Target, phosphoribosylpyrophosphate synthetase from Bacteroidota (possibly a single domain): MTLNGYDTLVEASNDLRKRGFTARYELKGNKLENIETHKTYQPEDLQIVEYHRFEGKSNPADSAIIFALEMIGEEEKGTVIMNYSSEVNMDLFAFMDKVRIKPSVSD

Starting binder, an 88-residue minibinder: SEEPLRMVELLVDMGLVMYPKANDESLEVFAKYLENYVKKLGPKQRKKVLAYLKRMAREARRKAKTEEEKEKLERLLEVFERIEELLQ

The two are predicted to dock like this:
């Protein structure tokens, strides 16, 4: 089940940035790196606040997931994107499998 | 708790993005992660996951374009079938 209220990845990214998820992360080896500060994080440093999957209506290559992440114990928030058929997707999968999903209000 | 359900949903969503480059070893790792969380689900949650898997398989089949994509998709869907058997 997705929580996707956005039409496109760009819309989601823009809105998440307005909501304070301003850091951008990329997987480097087995750690997640803030691409602006070059700080790295382990899965236990983070929580998934929400994610949105885009199915690529006409072209599956437009499929992606954007994750909104919060740093545990710090104010930093940001996003990481998993793109369709990326070569690093298995490494990103292994990383994200270890990241806890933040409890929702409806739980 | 709701954590196993949310992880199952996330793992399924990640599988739907990653499958074109997955090999057999990667798919087996993926399947084992799914199996671990699925075993923690209650009956109501199992129904939700079962319905989601069936819907996503149907939608993914409609969208796969190349023969390579269709072949890789069927490999992912074999994993989904294993999970569906565990859910029933």
């Amino acid at each position: 089940m997705t929580l996707n209220g956005y039409d496109t990845l760009v819309e989601a990214s823009n809105d998440l940035r307005k909501r304070g998820f301003t850091a951008r992360y990329e997987l480097k080896g087995n750690k997640l790196e803030n691409i602006e500060t070059h700080k790295t994080y382990q899965p236990e440093d983070l929580q998934i606040v929400e994610y949105h999957r885009f199915e690529g209506k006409s072209n599956p290559a437009d499929s992606a997931i954007i994750f909104a992440l919060e740093m545990i114990g710090e104010e930093e928030k940001g996003t990481v994107i998993m793109n369709y058929s990326s070569e690093v997707n298995m490494d990103l999968f292994a990383f994200m499998d270890k990241v806890r999903i933040k409890p929702s209000v409806s739980d | 708790s709701e954590e196993p359900l949310r992880m199952v949903e996330l793992l399924v969503d990640m599988g739907l993005v990653m499958y074109p480059k997955a090999n057999d070893e990667s798919l087996e790792v993926f399947a084992k992660y799914l199996e671990n969380y699925v075993k923690k689900l209650g009956p109501k949650q199992r129904k939700k996951v079962l319905a989601y898997l069936k819907r996503m398989a149907r939608e993914a089949r409609r969208k796969a374009k190349t023969e390579e994509e269709k072949e890789k998709l069927e490999r992912l869907l074999e994993v989904f079938e294993r999970i569906e058997e565990l859910l029933q």

The site combined target strand residues (Y51, R53, I65, F67, M82), a helix (M90, F93, D97) and nearby loops. Binder helix 1 lay across it, helix 2 met the target's helix, and helix 3 reached target E55. All structures and binding effects here were predicted from models, not measured.

## Design 1

With L11F/Y33E, predicted binding stayed about where it was, and the starting binder remained the baseline. F11 touched target F93 and D97, as leucine had. E33 gave up the tyrosine's contacts with both and put a negative charge near D97, at no evident net cost to the pair.

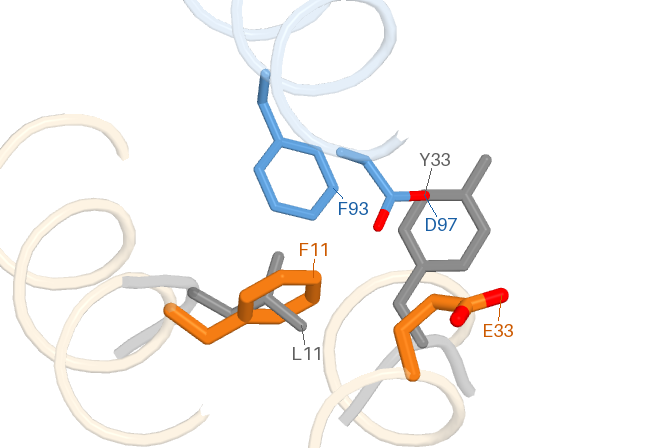
L11F/Y33E beside target F93 and D97, with old side chains gray, new ones orange and target residues blue. In every panel, a dashed line is a polar contact in that particular model; the text goes by what most predictions agree on, which may be fewer bonds.

## Design 2

The Y52F/K63R variant was predicted to bind more tightly and became the baseline. In helix 3, F52 lost the tyrosine's contact with target M1 and hydrogen bond to R53. R63 kept the salt bridge to target E55 and added a hydrogen bond to the G56 backbone. Arginine's broader reach may have helped, but neither mutation was tested alone.

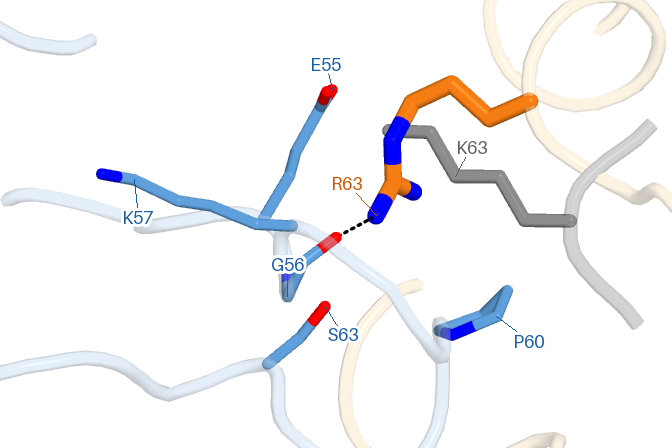
K63R with target E55, G56 and K57.

## Design 3

L16E was a large predicted loss and was dropped. Both side chains lay against target R53, but glutamate formed no salt bridge with it, and binder R63 lost its bond to target G56. A nonpolar neighbor probably suited the arginine's aliphatic stem better.

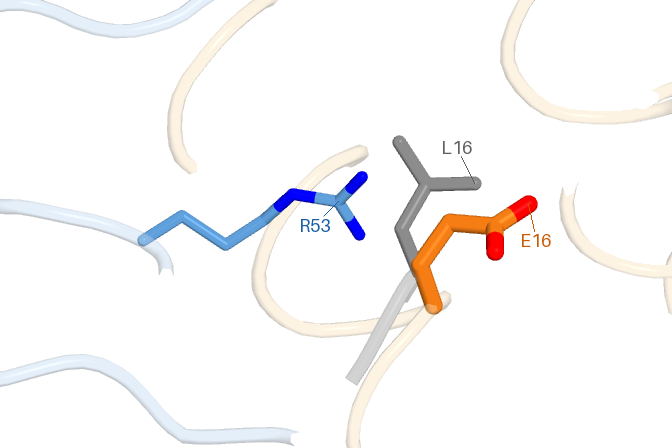
L16E next to target R53.

## Design 4

In predicted binding, R6L/K65D was a long step backward and was set aside. R6 had touched target I101 and hydrogen-bonded to the K102 backbone, while loop residue K65 had no stable contact. The variant could not be placed reliably on the target, leaving the cause unresolved.

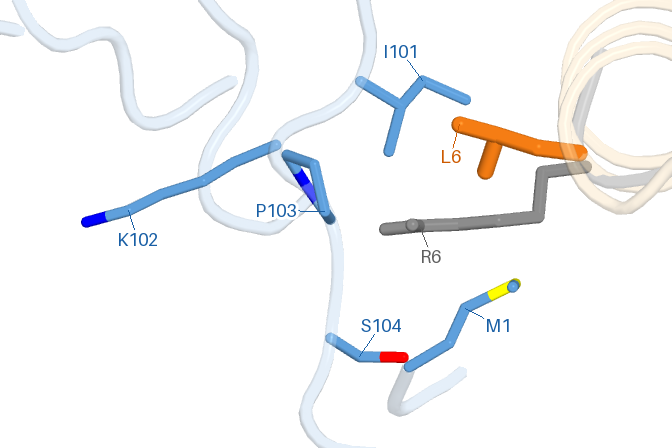
R6L overlaid on the earlier design's pose, near target I101, K102 and P103.

## Design 5

With Y19F, predicted binding became far worse, so the tyrosine stayed. At the end of helix 1, Y19 had only grazed target P60, and F19 made no lasting contact. The contacts did not explain why removing a hydroxyl cost so much.

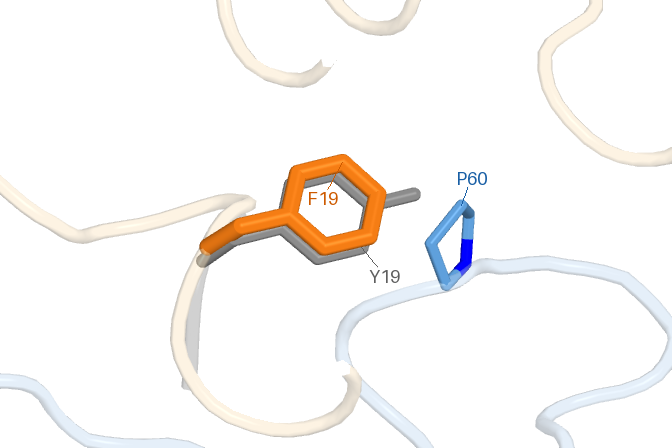
Y19F near target P60.

## Design 6

The L10W/K21Y variant was predicted to bind far less tightly and was discarded. L10 had rested against target Y51 and F67, and loop residue K21 against Y84. No dependable pose emerged. Tryptophan may have been too bulky at position 10, though the mutations could not be separated.

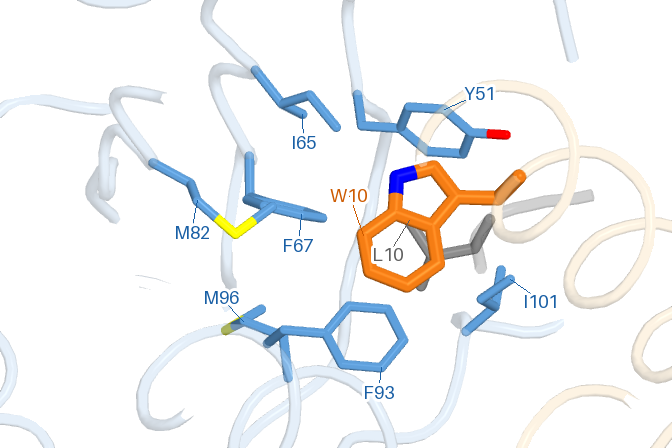
L10W among target Y51, F67, M96 and I101.

## Design 7

V17Y amounted to a large predicted loss and was not kept. V17 had nestled among target R53, S63, A64 and I65, whereas the tyrosine variant found no convincing pose. The space probably could not hold an aromatic ring.

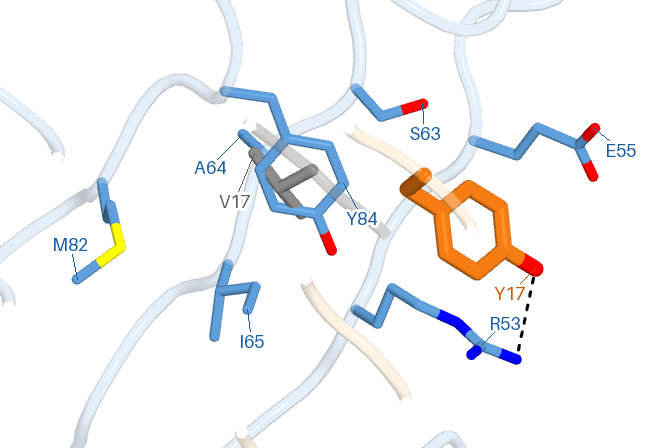
V17Y amid target R53, S63, A64 and I65.

## Design 8

In predicted binding, M7K was an improvement and became the baseline. Methionine had leaned on target D97 and I101. Lysine kept the I101 contact and hydrogen-bonded to the backbone of D97 and V99. It apparently suited the end of the target's helix, offering a greasy stem and an amine for backbone carbonyls.

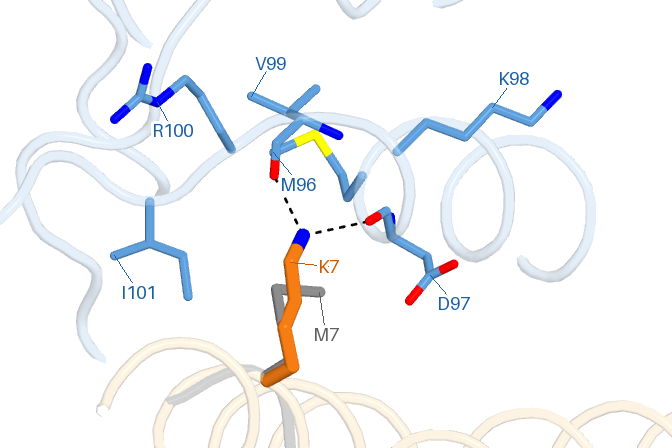
M7K with target D97, V99 and I101.

## Design 9

With D13E/K21E, predicted binding hardly moved, and the baseline stood. E13 preserved the salt bridge to target R53 but lost the hydrogen bond to Y51. E21 touched target Y84 and S86 as lysine had, suggesting that charge mattered little there in this pose.

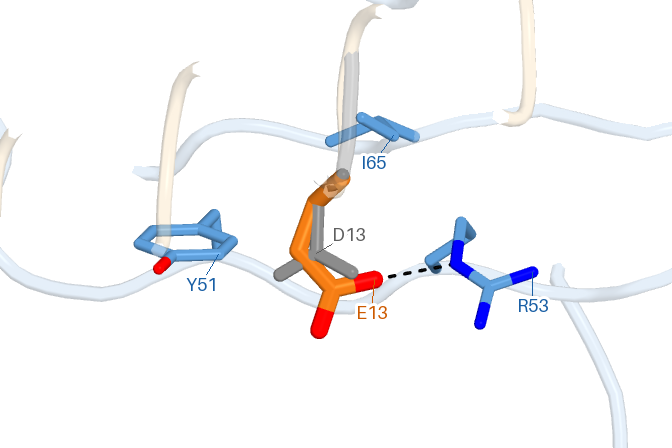
D13E beside target Y51, R53 and I65.

## Design 10

The D13E variant alone was predicted to bind about as tightly as the baseline and was not adopted. Again the bond to target Y51 disappeared while the R53 salt bridge survived. Either acid seemed adequate here.

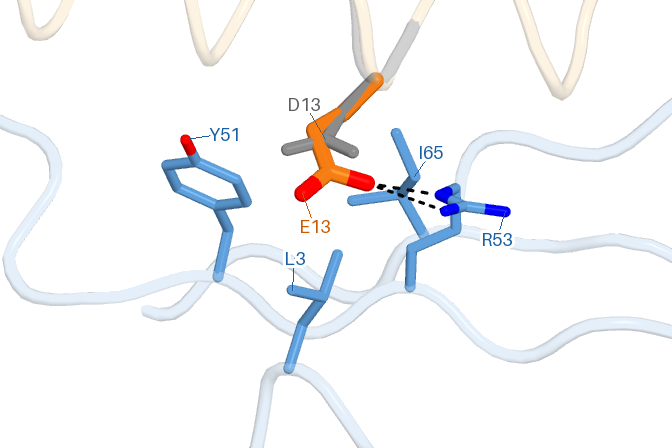
D13E alone, with target Y51 and R53.

## Design 11

L10F was a heavy predicted loss, so leucine stayed. The ring kept leucine's contacts with target Y51, F67 and I101 and also reached I48 and M96. However, binder M14 lost target M96, and binder V17 lost M82. The extra bulk may have unseated the rest of helix 1.

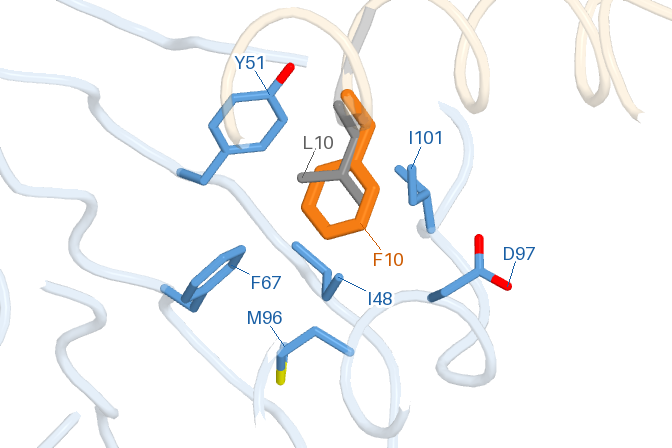
L10F among target I48, Y51, F67, M96 and I101.

## Design 12

In predicted binding, R6L/Y19W was a step forward and became the baseline. L6 stayed against target I101 without arginine's bond to the K102 backbone. W19 settled onto target P60, which tyrosine had only brushed. Indole against proline plausibly helped, though W19 was never tested alone. R6L evidently could be tolerated, which cast suspicion on K65D in design 4.

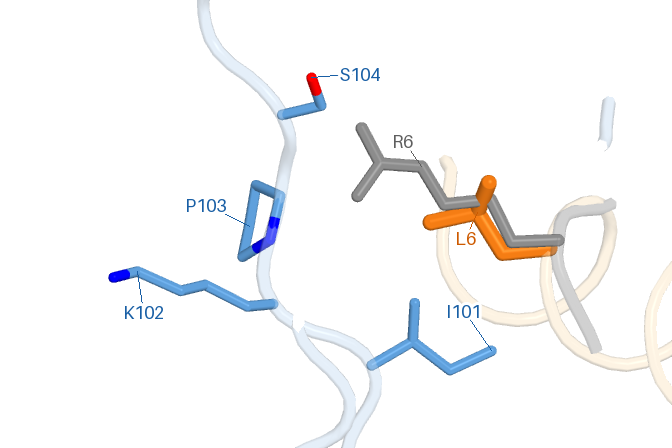
R6L near target I101, K102 and P103.

## Design 13

With K7E/S26T, predicted binding fell sharply, and the pair was dropped. E7 lost lysine's bonds to the backbone of target D97 and V99 and brought like charge near D97. In helix 2, T26 kept serine's contact with target M90 but lost V88. The charge reversal was the likelier cause, although it was not isolated.

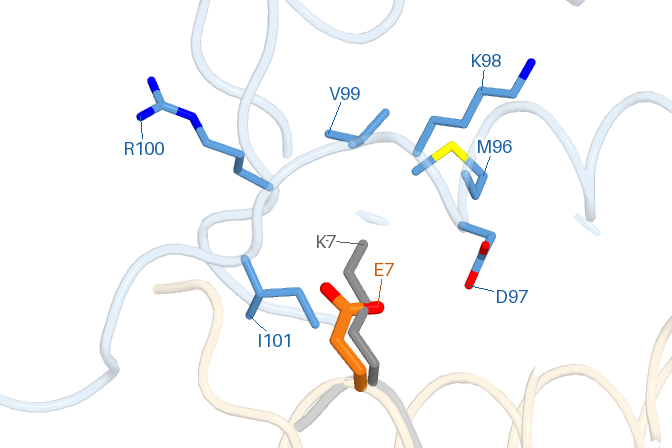
K7E with target D97, V99 and I101.

## Design 14

The A22V variant was predicted to bind less tightly and was not kept. This loop position went from skimming target V88 to skimming M90. Binder V17 and M18 both lost target Y84 while finding other contacts, so the branched side chain may have shifted its neighbors.

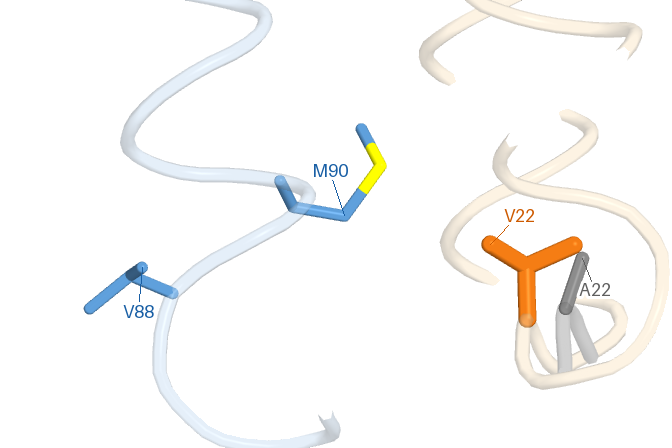
A22V near target V88 and M90.

## Design 15

L11Y/K21N came out as a large predicted loss and was discarded. Y11 added a hydrogen bond to target D97, but binder M18 lost target M90 and F93. In this baseline, K21 ran along target Y84 to E87 and hydrogen-bonded to the backbone of S85 and V88. N21 bonded to the A61 and Y84 backbone instead. The new bonds apparently did not repay the lost contacts.

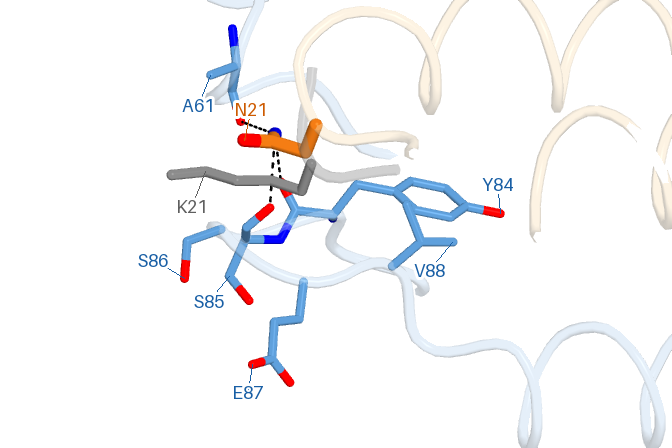
K21N with target A61 and the loop from Y84 to V88.

## Design 16

In predicted binding, D13Q was a step backward, so aspartate stayed. Glutamine replaced the salt bridge to target R53 with a hydrogen bond and lost the bond to Y51. Since D13E had shed that Y51 bond harmlessly, the missing charge was the likely cause.

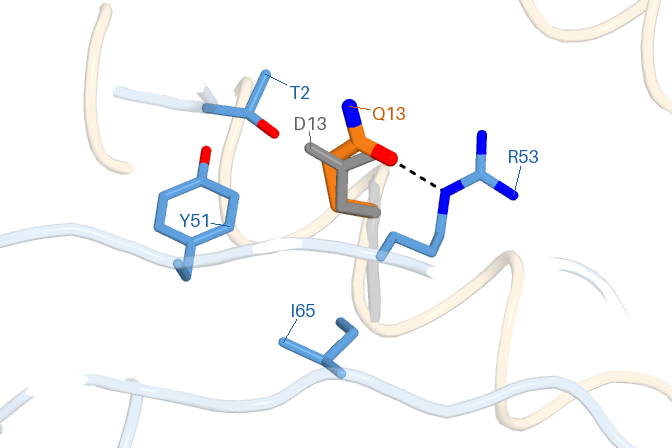
D13Q beside target Y51 and R53.

## Design 17

With K21M, predicted binding got worse, and lysine was retained. Methionine still touched target Y84 and S86 but lost the backbone bonds to S85 and V88, while binder N23 lost its bond to target E87. Lysine seemed to hold these loops together in a way that similar length could not replace.

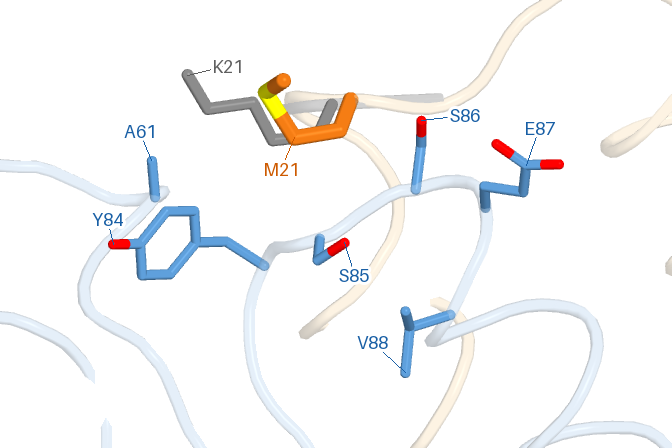
K21M along target Y84, S85, S86, E87 and V88.

## Design 18

The K21Y/Y37E variant was predicted to bind less tightly and was dropped. Y21 lay against target A61 and Y84, giving up lysine's loop hydrogen bonds. In helix 2, E37 lost the tyrosine's hydrogen bond to target D97 and made no stable contact. Either change could have contributed.

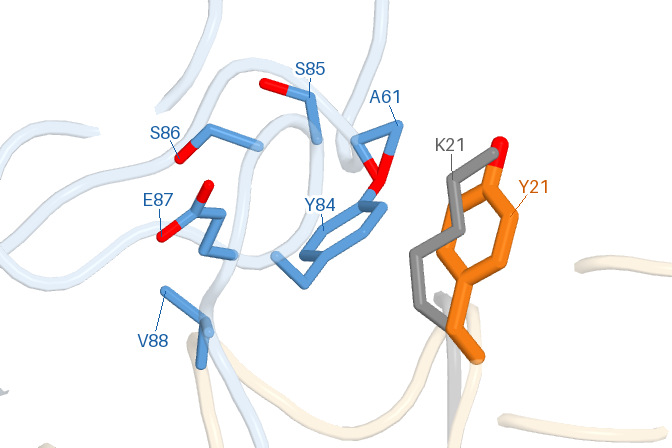
K21Y near target A61, Y84 and S86.

## The final binder

Design 12 was the best overall, carrying R6L/M7K/Y19W/Y52F/K63R. It was predicted to bind far better than the starting binder, with a confidently modelled interface.

Final sequence: SEEPLLKVELLVDMGLVMWPKANDESLEVFAKYLENYVKKLGPKQRKKVLAFLKRMAREARRRAKTEEEKEKLERLLEVFERIEELLQ

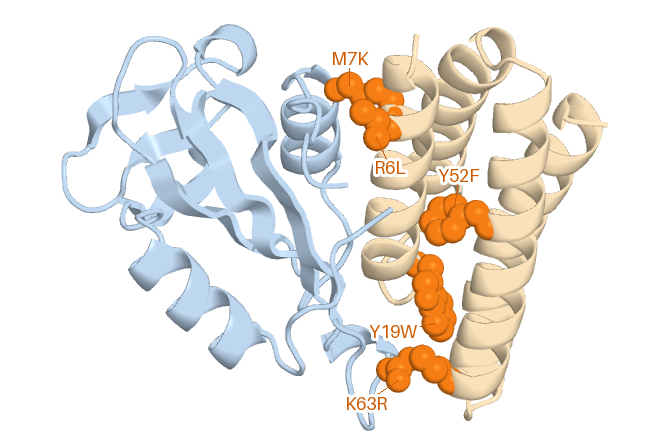
The final complex, with the target pale blue, the binder pale orange and side chains that differ from the start as orange spheres.

## What this target wants

The predictions favored a nonpolar, moderately sized face on binder helix 1: L10 against target Y51 and F67, L11 against F93, M14 against I65, F67 and M82, L16 against R53, V17 beside A64 and I65, and M18 against M90 and F93. Binder F30, Y33 and Y37 extended the interface along target F93 and D97.

Around that core, they favored lysine at binder position 7 for the target's D97 and V99 backbone, an acid at 13 for target R53, and, in the final pose, lysine at 21 for the target's Y84 to V88 loop. Binder R63 at target E55 and W19 at target P60 belonged to favored pairs, so their individual value remained uncertain.

They disfavored aromatic rings at binder positions 10 and 17, glutamate at 16, glutamine at 13, phenylalanine at 19, valine at 22 and probably an acid at 7. Extra contacts at one position did not improve predicted binding when, as with L10F, neighboring residues lost theirs.